Editing a minibinder against the 2-amino-4-ketopentanoate thiolase alpha subunit

The starting design was a four-helix minibinder of 92 residues, set against the alpha subunit of 2-amino-4-ketopentanoate thiolase from an unidentified prokaryote. All structures and binding effects described here were computed, and none was measured.

Target sequence: MSEKCKKDDWVEIHYVVLEARERTGDIPEDTRKVPLECWIKGWAEKEGTVGEEVTIRTPANRYVKGTLTRINPEYTHTFGPCASELSAIGQELRATLKEGK

Starting design: SMLKELIQLAILHFEDNIAFPQTSPLLKRLYRDMIKSLKELKANPTERIIKRFSRRMIAFLERLIAEAKGMSQELKRKYRQNIREYRDVLAQ

Predicted structure:
Amino acid sequence: MSEKCKKDDWVEIHYVVLEARERTGDIPEDTRKVPLECWIKGWAEKEGTVGEEVTIRTPANRYVKGTLTRINPEYTHTFGPCASELSAIGQELRATLKEGK
Amino acid sequence: SMLKELIQLAILHFEDNIAFPQTSPLLKRLYRDMIKSLKELKANPTERIIKRFSRRMIAFLERLIAEAKGMSQELKRKYRQNIREYRDVLAQ
């Protein structure tokens, strides 16, 4: 039986920010083979099953849709899963500087 | 543009981290400072502002690694890789 959450459960979702083919910037070739993905946490808006699309409400009261991956995840180390975002921004910044030369 | 969209997403994620009840006051301040820097970059991504942002990002990541108790070695490795990447931006 697939794991299920209830409304207002603390959960983690996954969504793709950029498919691999959509990535731009100054990117190493092997990095172009992977999508830019996000895992974020919030409270489920209704019951749902792991692997299905759900909507969460984040701590800042944003509503985000994604695939339910975890129910009741730990409150540890979630503050910084933005390393891939920071990489993507850096790649765009390198590209911008190269364009200006 | 892709850069502006990525910056906006990063701002939203920092805002969520600030709003999270267990985030320490120190981390909230670091995140707020980065939001300010991201907004400046989004508004005017000139070479000067890009390089200033990159120096601030490096300092932020170094401070985050030093101050965020309980950070896994895997996450520290990812942030150290980010630091190298932003040093490469500065070298442009």
């Amino acid at each position: 039986m697939s794991e299920k959450c209830k409304k207002d459960d603390w959960v983690e979702i996954h969504y793709v920010v950029l498919e691999a083919r959509e990535r731009t910037g100054d990117i190493p070739e092997d990095t172009r083979k992977v999508p830019l993905e996000c895992w974020i946490k919030g409270w489920a808006e209704k019951e749902g099953t792991v692997g299905e699309e759900v909507t969460i409400r984040t701590p800042a009261n944003r509503y985000v849709k994604g695939t339910l991956t975890r129910i009741n995840p730990e409150y540890t180390h979630t503050f910084g899963p933005c390393a891939s975002e920071l990489s993507a921004i850096g790649q765009e910044l390198r590209a911008t500087l190269k364009e200006g030369k | 543009s892709m850069l502006k969209e990525l910056i906006q997403l990063a701002i939203l994620h920092f805002e969520d981290n600030i709003a999270f009840p267990q985030t320490s006051p120190l981390l909230k301040r670091l995140y707020r400072d980065m939001i300010k820097s991201l907004k400046e970059l989004k508004a005017n991504p000139t070479e000067r502002i890009i390089k200033r942002f990159s120096r601030r990002m490096i300092a932020f990541l170094e401070r985050l690694i030093a101050e965020a108790k309980g950070m896994s070695q895997e996450l520290k490795r990812k942030y150290r890789q980010n630091i190298r990447e932003y040093r490469d931006v500065l070298a442009q």

Binder helices 1, 3 and 4 lay against the target's C-terminal helix, covering its Leu86, Ile89, Leu93 and Leu97 with mostly hydrophobic side chains. Farther along helix 1, binder Asp16 formed a salt bridge with target Arg62. In the following loop, binder Phe20 rested on target Trp10, Pro59 and Tyr75.

1. L6V and G70N left predicted affinity about the same, so the starting design remained the running best. Leu6 had touched target Ala88 and Ile89, whereas the shorter valine reached only Ile89. Binder Asn70, in a loop, merely grazed target residues 76 to 78.

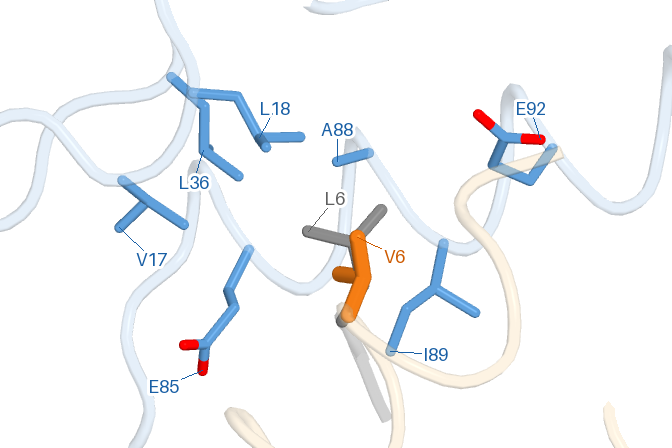
L6V near target Ala88 and Ile89, with the old side chain gray, the new one orange and target residues blue. Each close-up shows one of several predicted models, with close polar atoms joined by dashes; the text goes by what most predictions agree on, which may be fewer bonds.

2. With F20D and L27A, computed binding held steady, and neither edit was kept. Aspartate gave up the ring's contacts with target Pro59 and Tyr75 but formed a salt bridge with target Lys41, perhaps an even trade. Binder position 27 made no lasting contact either way.

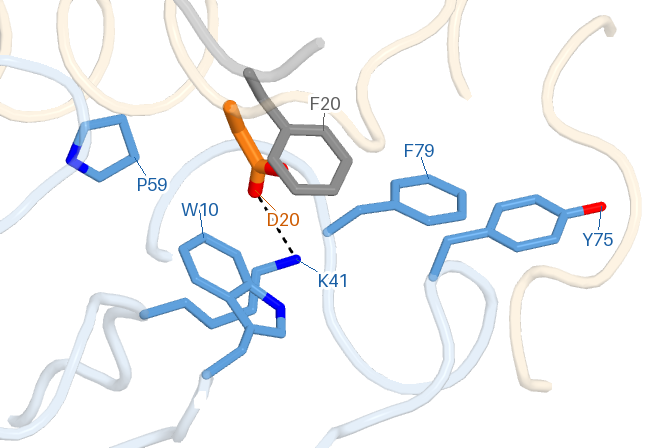
F20D among target Trp10, Lys41, Pro59 and Tyr75.

3. The candidate carrying M2Y, I7W, D16Q and Y31W underperformed greatly in silico and was dropped. Binder Gln16 still touched target Thr58 but lacked aspartate's hydrogen bonds and its salt bridge to target Arg62. All three new aromatic side chains found contacts, so the broken polar network was a plausible cause, though it was not isolated.

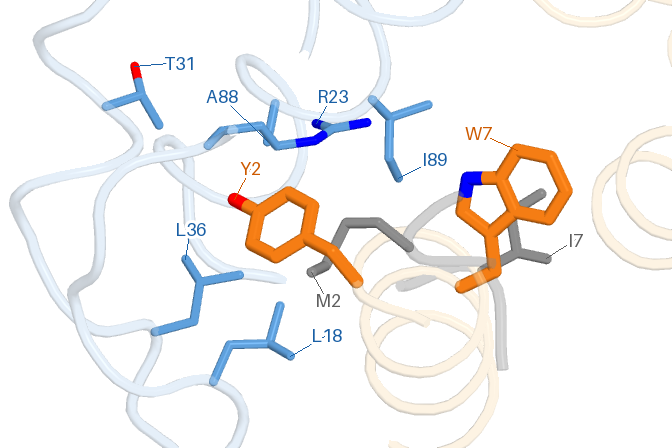
M2Y and I7W near target Leu18, Leu36, Ala88 and Ile89, with the old binder laid onto the new pose.

4. H13Q, F20L, S54M and N82Y together lowered predicted affinity and were discarded. Gln13 lost histidine's contacts with target Tyr15 and Ile40, and Leu20 retained only target Pro59. Met54 gained packing against target Leu93, while Tyr82 lost asparagine's hydrogen bond to target Ser87. Any of these losses could have contributed.

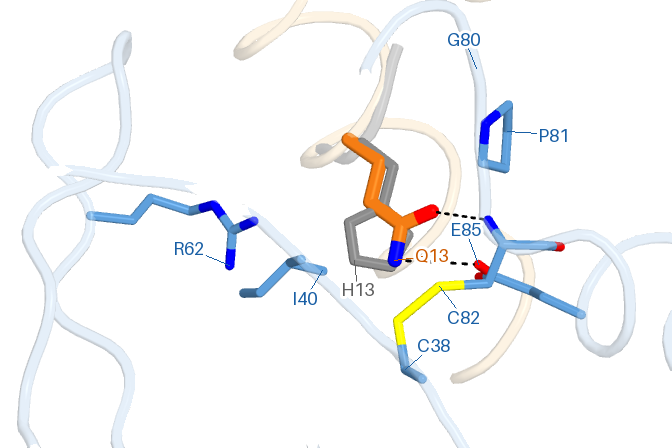
H13Q beside target Ile40, Pro81, Cys82 and Glu85.

5. After L3Y, L6M, L38V and I50Y, computed binding went down, and the starting design stood. Met6 additionally reached target Leu18 and Leu36, but Tyr3 lost target Glu92, and Tyr50 shifted from target Thr96 toward Gly90 and Arg94. Binder Val38 lay off the interface. Two bulky rings may have fitted poorly against the target helix.

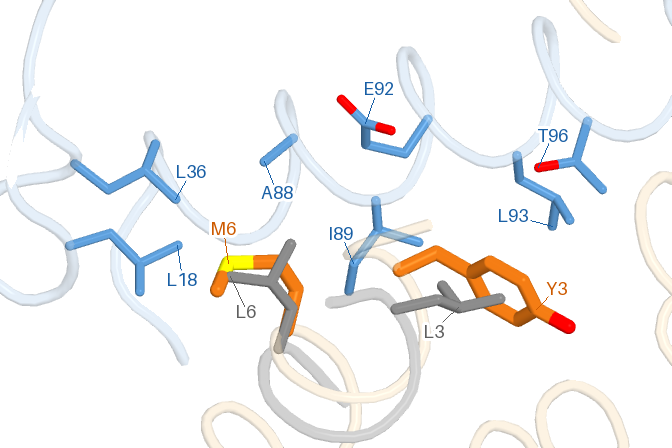
L6M and L3Y near target Leu18, Leu36, Ile89 and Leu93.

6. L12N with S24P was predicted to improve binding slightly, and this candidate became the running best. Asn12 stayed against target Arg62 and added a backbone hydrogen bond to it. Pro24 only brushed target His77, but neighboring binder Thr23 now packed there, possibly because proline steadied the loop.

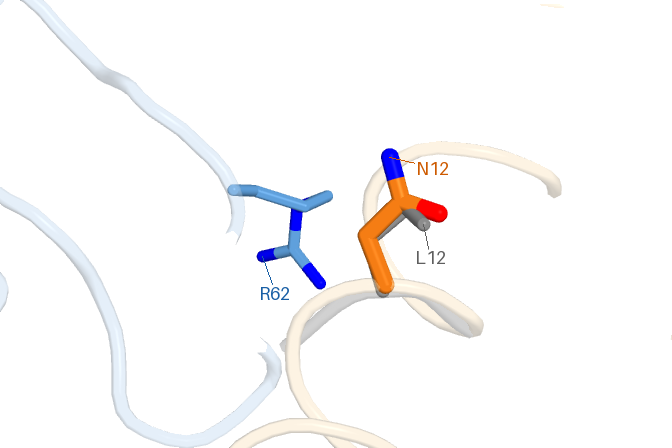
L12N beside target Arg62.

7. K78L and E85N, both in helix 4, made no appreciable difference to predicted affinity and were left behind. Leucine touched target Ala83 as lysine had. The shorter Asn85 lost glutamate's hydrogen bond to target Ser87, suggesting that this bond was dispensable.

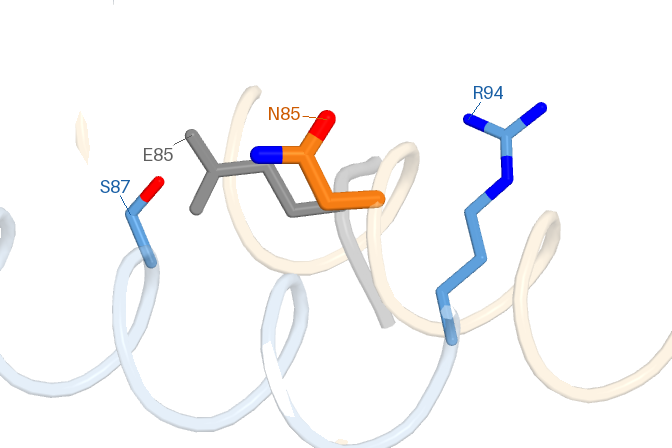
E85N near target Ser87 and Arg94.

8. M2N and E5P raised computed binding and joined the running best. Met2 had lain against target Leu18 and Glu92. Asparagine kept the first contact and added hydrogen bonds to target Thr24 and the backbone of Glu22. These bonds offered a likely explanation, although binder Pro5, which made no steady contact, might have helped shape the start of helix 1.

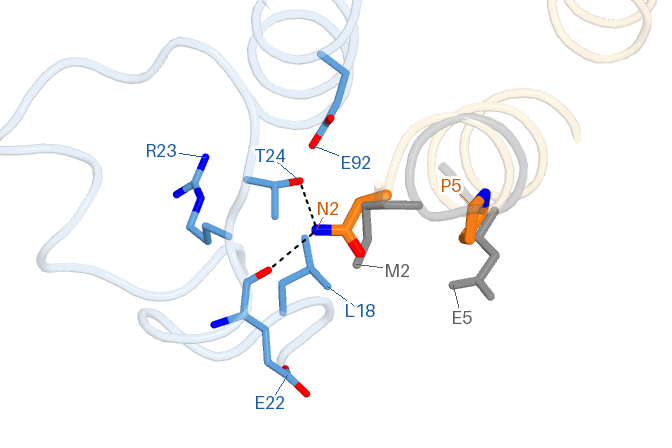
M2N and E5P near target Leu18, Glu22, Thr24 and Glu92.

9. Combining N2M, L27F, Y31F and Q81H was predicted to impair binding, so the running best stayed. Restoring methionine removed the hydrogen bonds to target Glu22 and Thr24, which supported their importance without proving it. Both phenylalanines met target Phe79, apparently without compensating, and binder His81 had no regular partner.

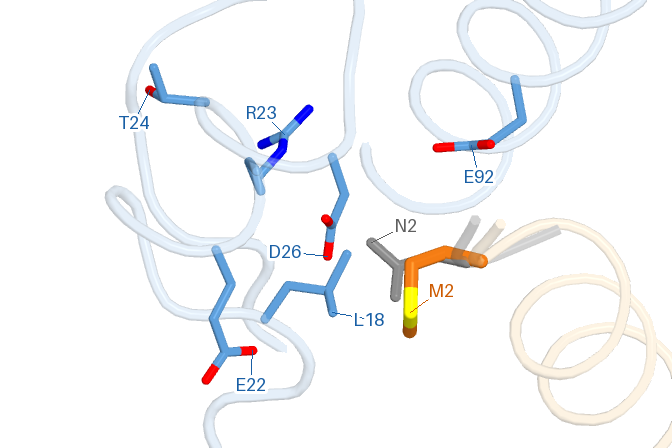
N2M beside target Leu18, Glu22 and Thr24.

10. I7A and L27F performed about as well as the running best in silico and were not adopted. Binder position 7 scarcely reached target Ile89 with either side chain. Phe27 gave helix 2 a new contact with target His77, but the pair brought no evident benefit.

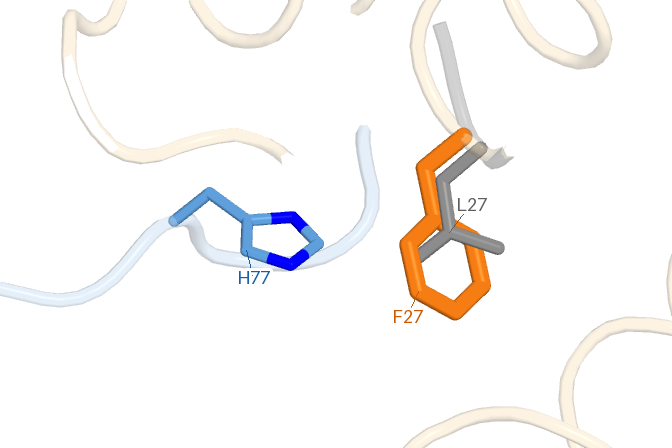
L27F beside target His77.

11. With L6R, H13W, N17H and Y86G, predicted affinity was far lower, and the candidate was rejected. Arg6 gained salt bridges to target Glu19 and Glu85, but Trp13 and His17 lost hydrogen bonds to target Glu85 and Gly80, respectively. Glycine erased binder Tyr86's packing and hydrogen bonds at target Leu86 and Gly90. It may also have loosened helix 4, since glycine favors helices poorly.

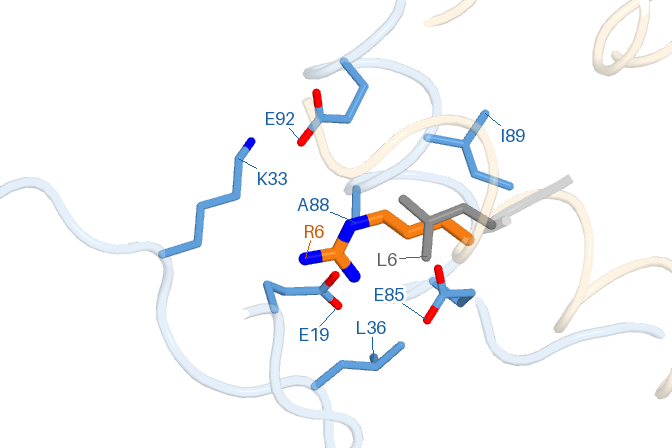
L6R near target Glu19, Glu85 and Ala88.

12. L9R and F14M left computed binding essentially unchanged and were not retained. Arginine's long stem preserved leucine's packing on target Val17, while its tip bonded to target Tyr15 and Glu85. Methionine replaced phenylalanine against target Pro81. Binder Asp16 lost its salt bridge, which may have offset the gains.

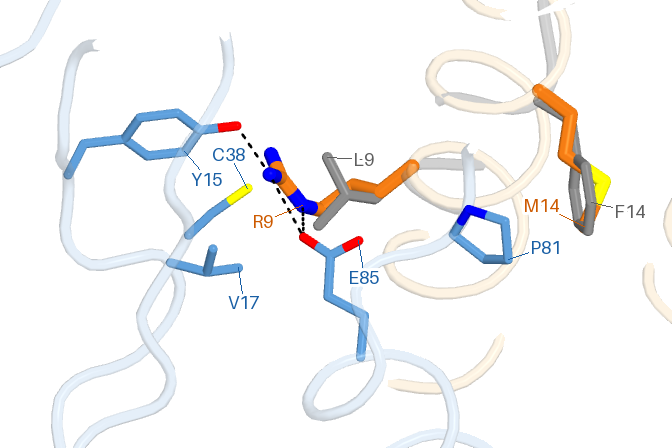
L9R and F14M among target Tyr15, Val17, Pro81 and Glu85.

13. I50V and G70M were predicted to have little effect on binding, leaving the running best in place. Valine lost isoleucine's contact with target Thr96 but still covered target Leu93 and Leu97, so a smaller branched side chain seemed sufficient. Binder Met70, like glycine, hardly reached target Phe79.

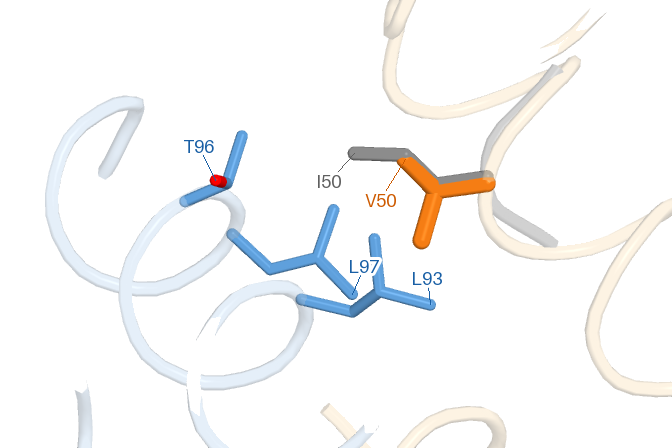
I50V against target Leu93, Thr96 and Leu97.

14. The candidate with I7A, H13E, L27F and I35V outperformed the running best in silico and replaced it. I7A and L27F had been neutral in candidate 10, which pointed to H13E, I35V or the combination. Glu13 exchanged histidine's contacts with target Ile40 and Glu85 for packing on Pro81, and binder Val35 lay off the interface. The binder's first two residues gained hydrogen bonds to target Glu92. The contacts did not readily explain the result, since Glu13 sat near the like charge of target Glu85.

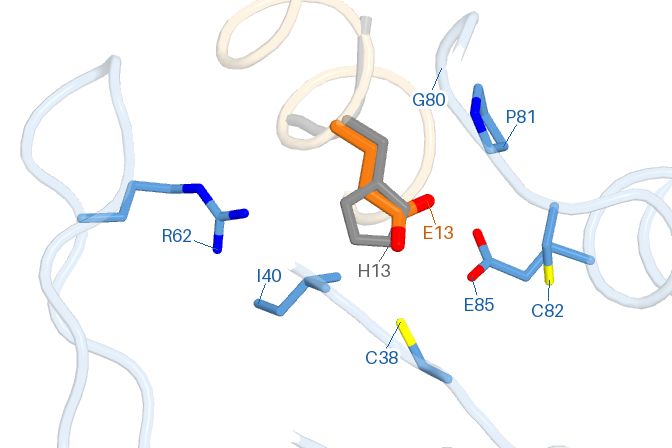
H13E among target Ile40, Pro81 and Glu85.

15. D16N and E85Q sent computed binding sharply down and were discarded. Asparagine preserved aspartate's hydrogen bonds to target Thr58 and Ala60 but, being neutral, lost the salt bridge to target Arg62. Binder Gln85 kept its contacts and added others, making the missing charge at position 16 the likelier cause.

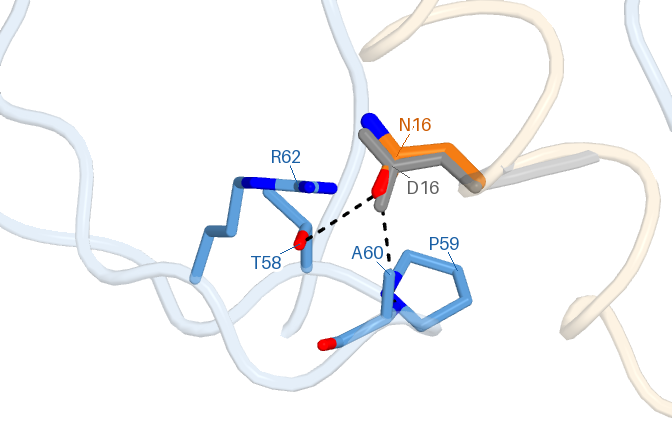
D16N beside target Thr58, Pro59, Ala60 and Arg62.

16. For F14I with I50M, predicted affinity was lower, and neither edit was carried forward. Ile14 kept target Pro81 but lost the ring's contact with target Gly80. Met50 touched the same target residues as isoleucine. Reduced packing at position 14 or methionine's flexibility might have been responsible.

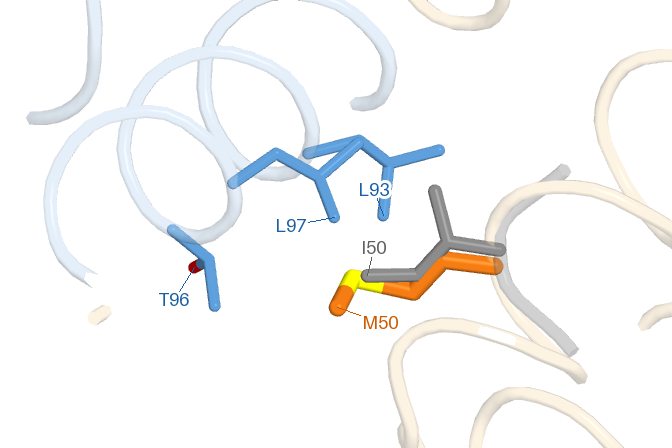
I50M against target Leu93, Thr96 and Leu97.

17. F20A and Y79Q underperformed in silico and were set aside. In the running best, Phe20 spanned target Trp10, Pro59, Tyr75, Thr76 and His77, but alanine reached only Pro59. Gln79 still met target Ala83. The lost ring at position 20 probably mattered more, as alanine offered nothing like the replacement salt bridge of candidate 2.

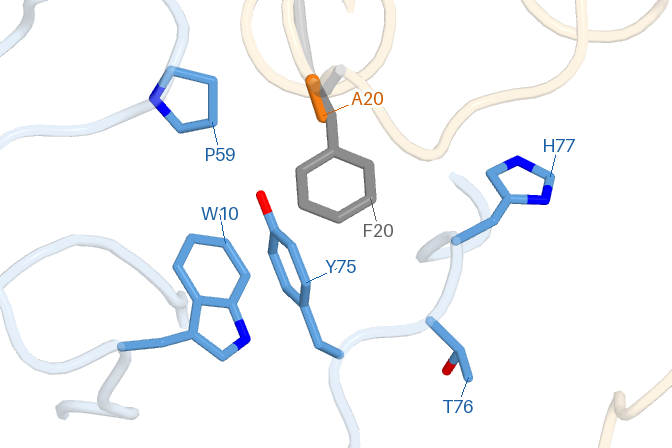
F20A among target Trp10, Pro59, Tyr75 and His77.

18. F53V, L64Y, Y79F and Y86M were predicted to impair binding slightly and were not kept. Val53 no longer reached target Leu93, and Met86 lost tyrosine's hydrogen bonds to the target helix. Binder Phe79 stayed on target Ala83, while Tyr64 added a hydrogen bond to the backbone of target Thr78, perhaps softening the losses.

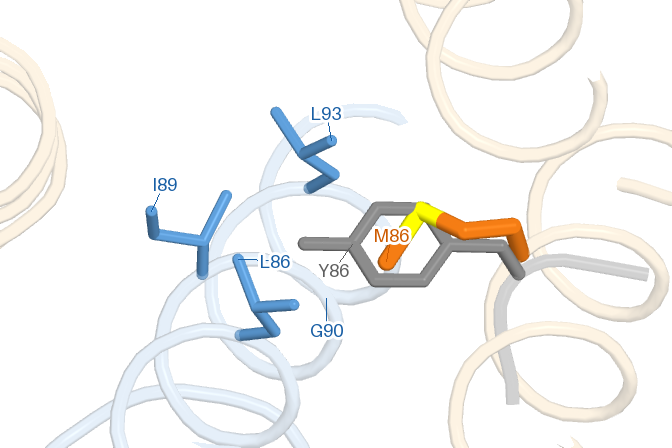
Y86M near target Leu86, Gly90 and Leu93.

The best design overall was candidate 14, which carried M2N, E5P, I7A, L12N, H13E, S24P, L27F and I35V. Its predicted affinity was far higher than that of the starting design, and its interface was modelled with confidence.

Final design: SNLKPLAQLAINEFEDNIAFPQTPPLFKRLYRDMVKSLKELKANPTERIIKRFSRRMIAFLERLIAEAKGMSQELKRKYRQNIREYRDVLAQ

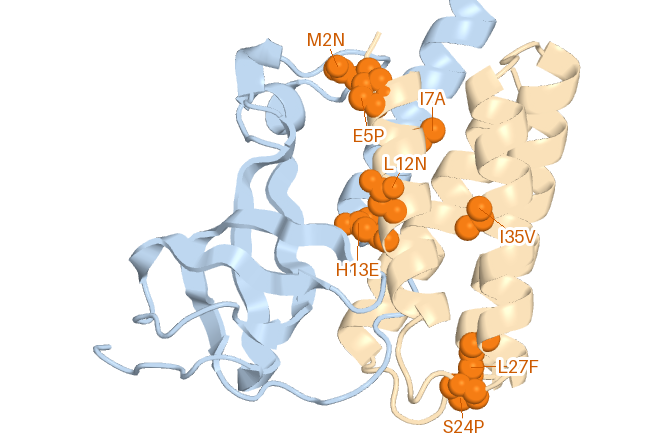
The final complex, with the target pale blue, the binder pale orange and side chains that differ from the start as orange spheres.

The predictions favored a hydrophobic face against the target's C-terminal helix, supplied by binder Leu3, Ile50, Phe53, Met57, Leu61 and Val89, with Asn82 and Tyr86 adding hydrogen bonds. They also favored polar anchors at both ends of helix 1: asparagine at binder position 2 for target Glu22 and Thr24, and aspartate at 16 for target Thr58, Ala60 and Arg62. Phenylalanines at binder positions 14 and 20 covered target loops, although methionine at 14 and aspartate at 20 were tolerated alongside new salt bridges. Isoleucine or valine suited position 50. Asn12 and Glu13 in the binder each accompanied a predicted gain.

The predictions disfavored candidates with a neutral amide at binder position 16, alanine or leucine at 20, tyrosine or methionine at 50, or glycine or methionine at 86. Because every candidate combined edits, these preferences remained inferences, and extra contacts alone did not reliably raise computed binding.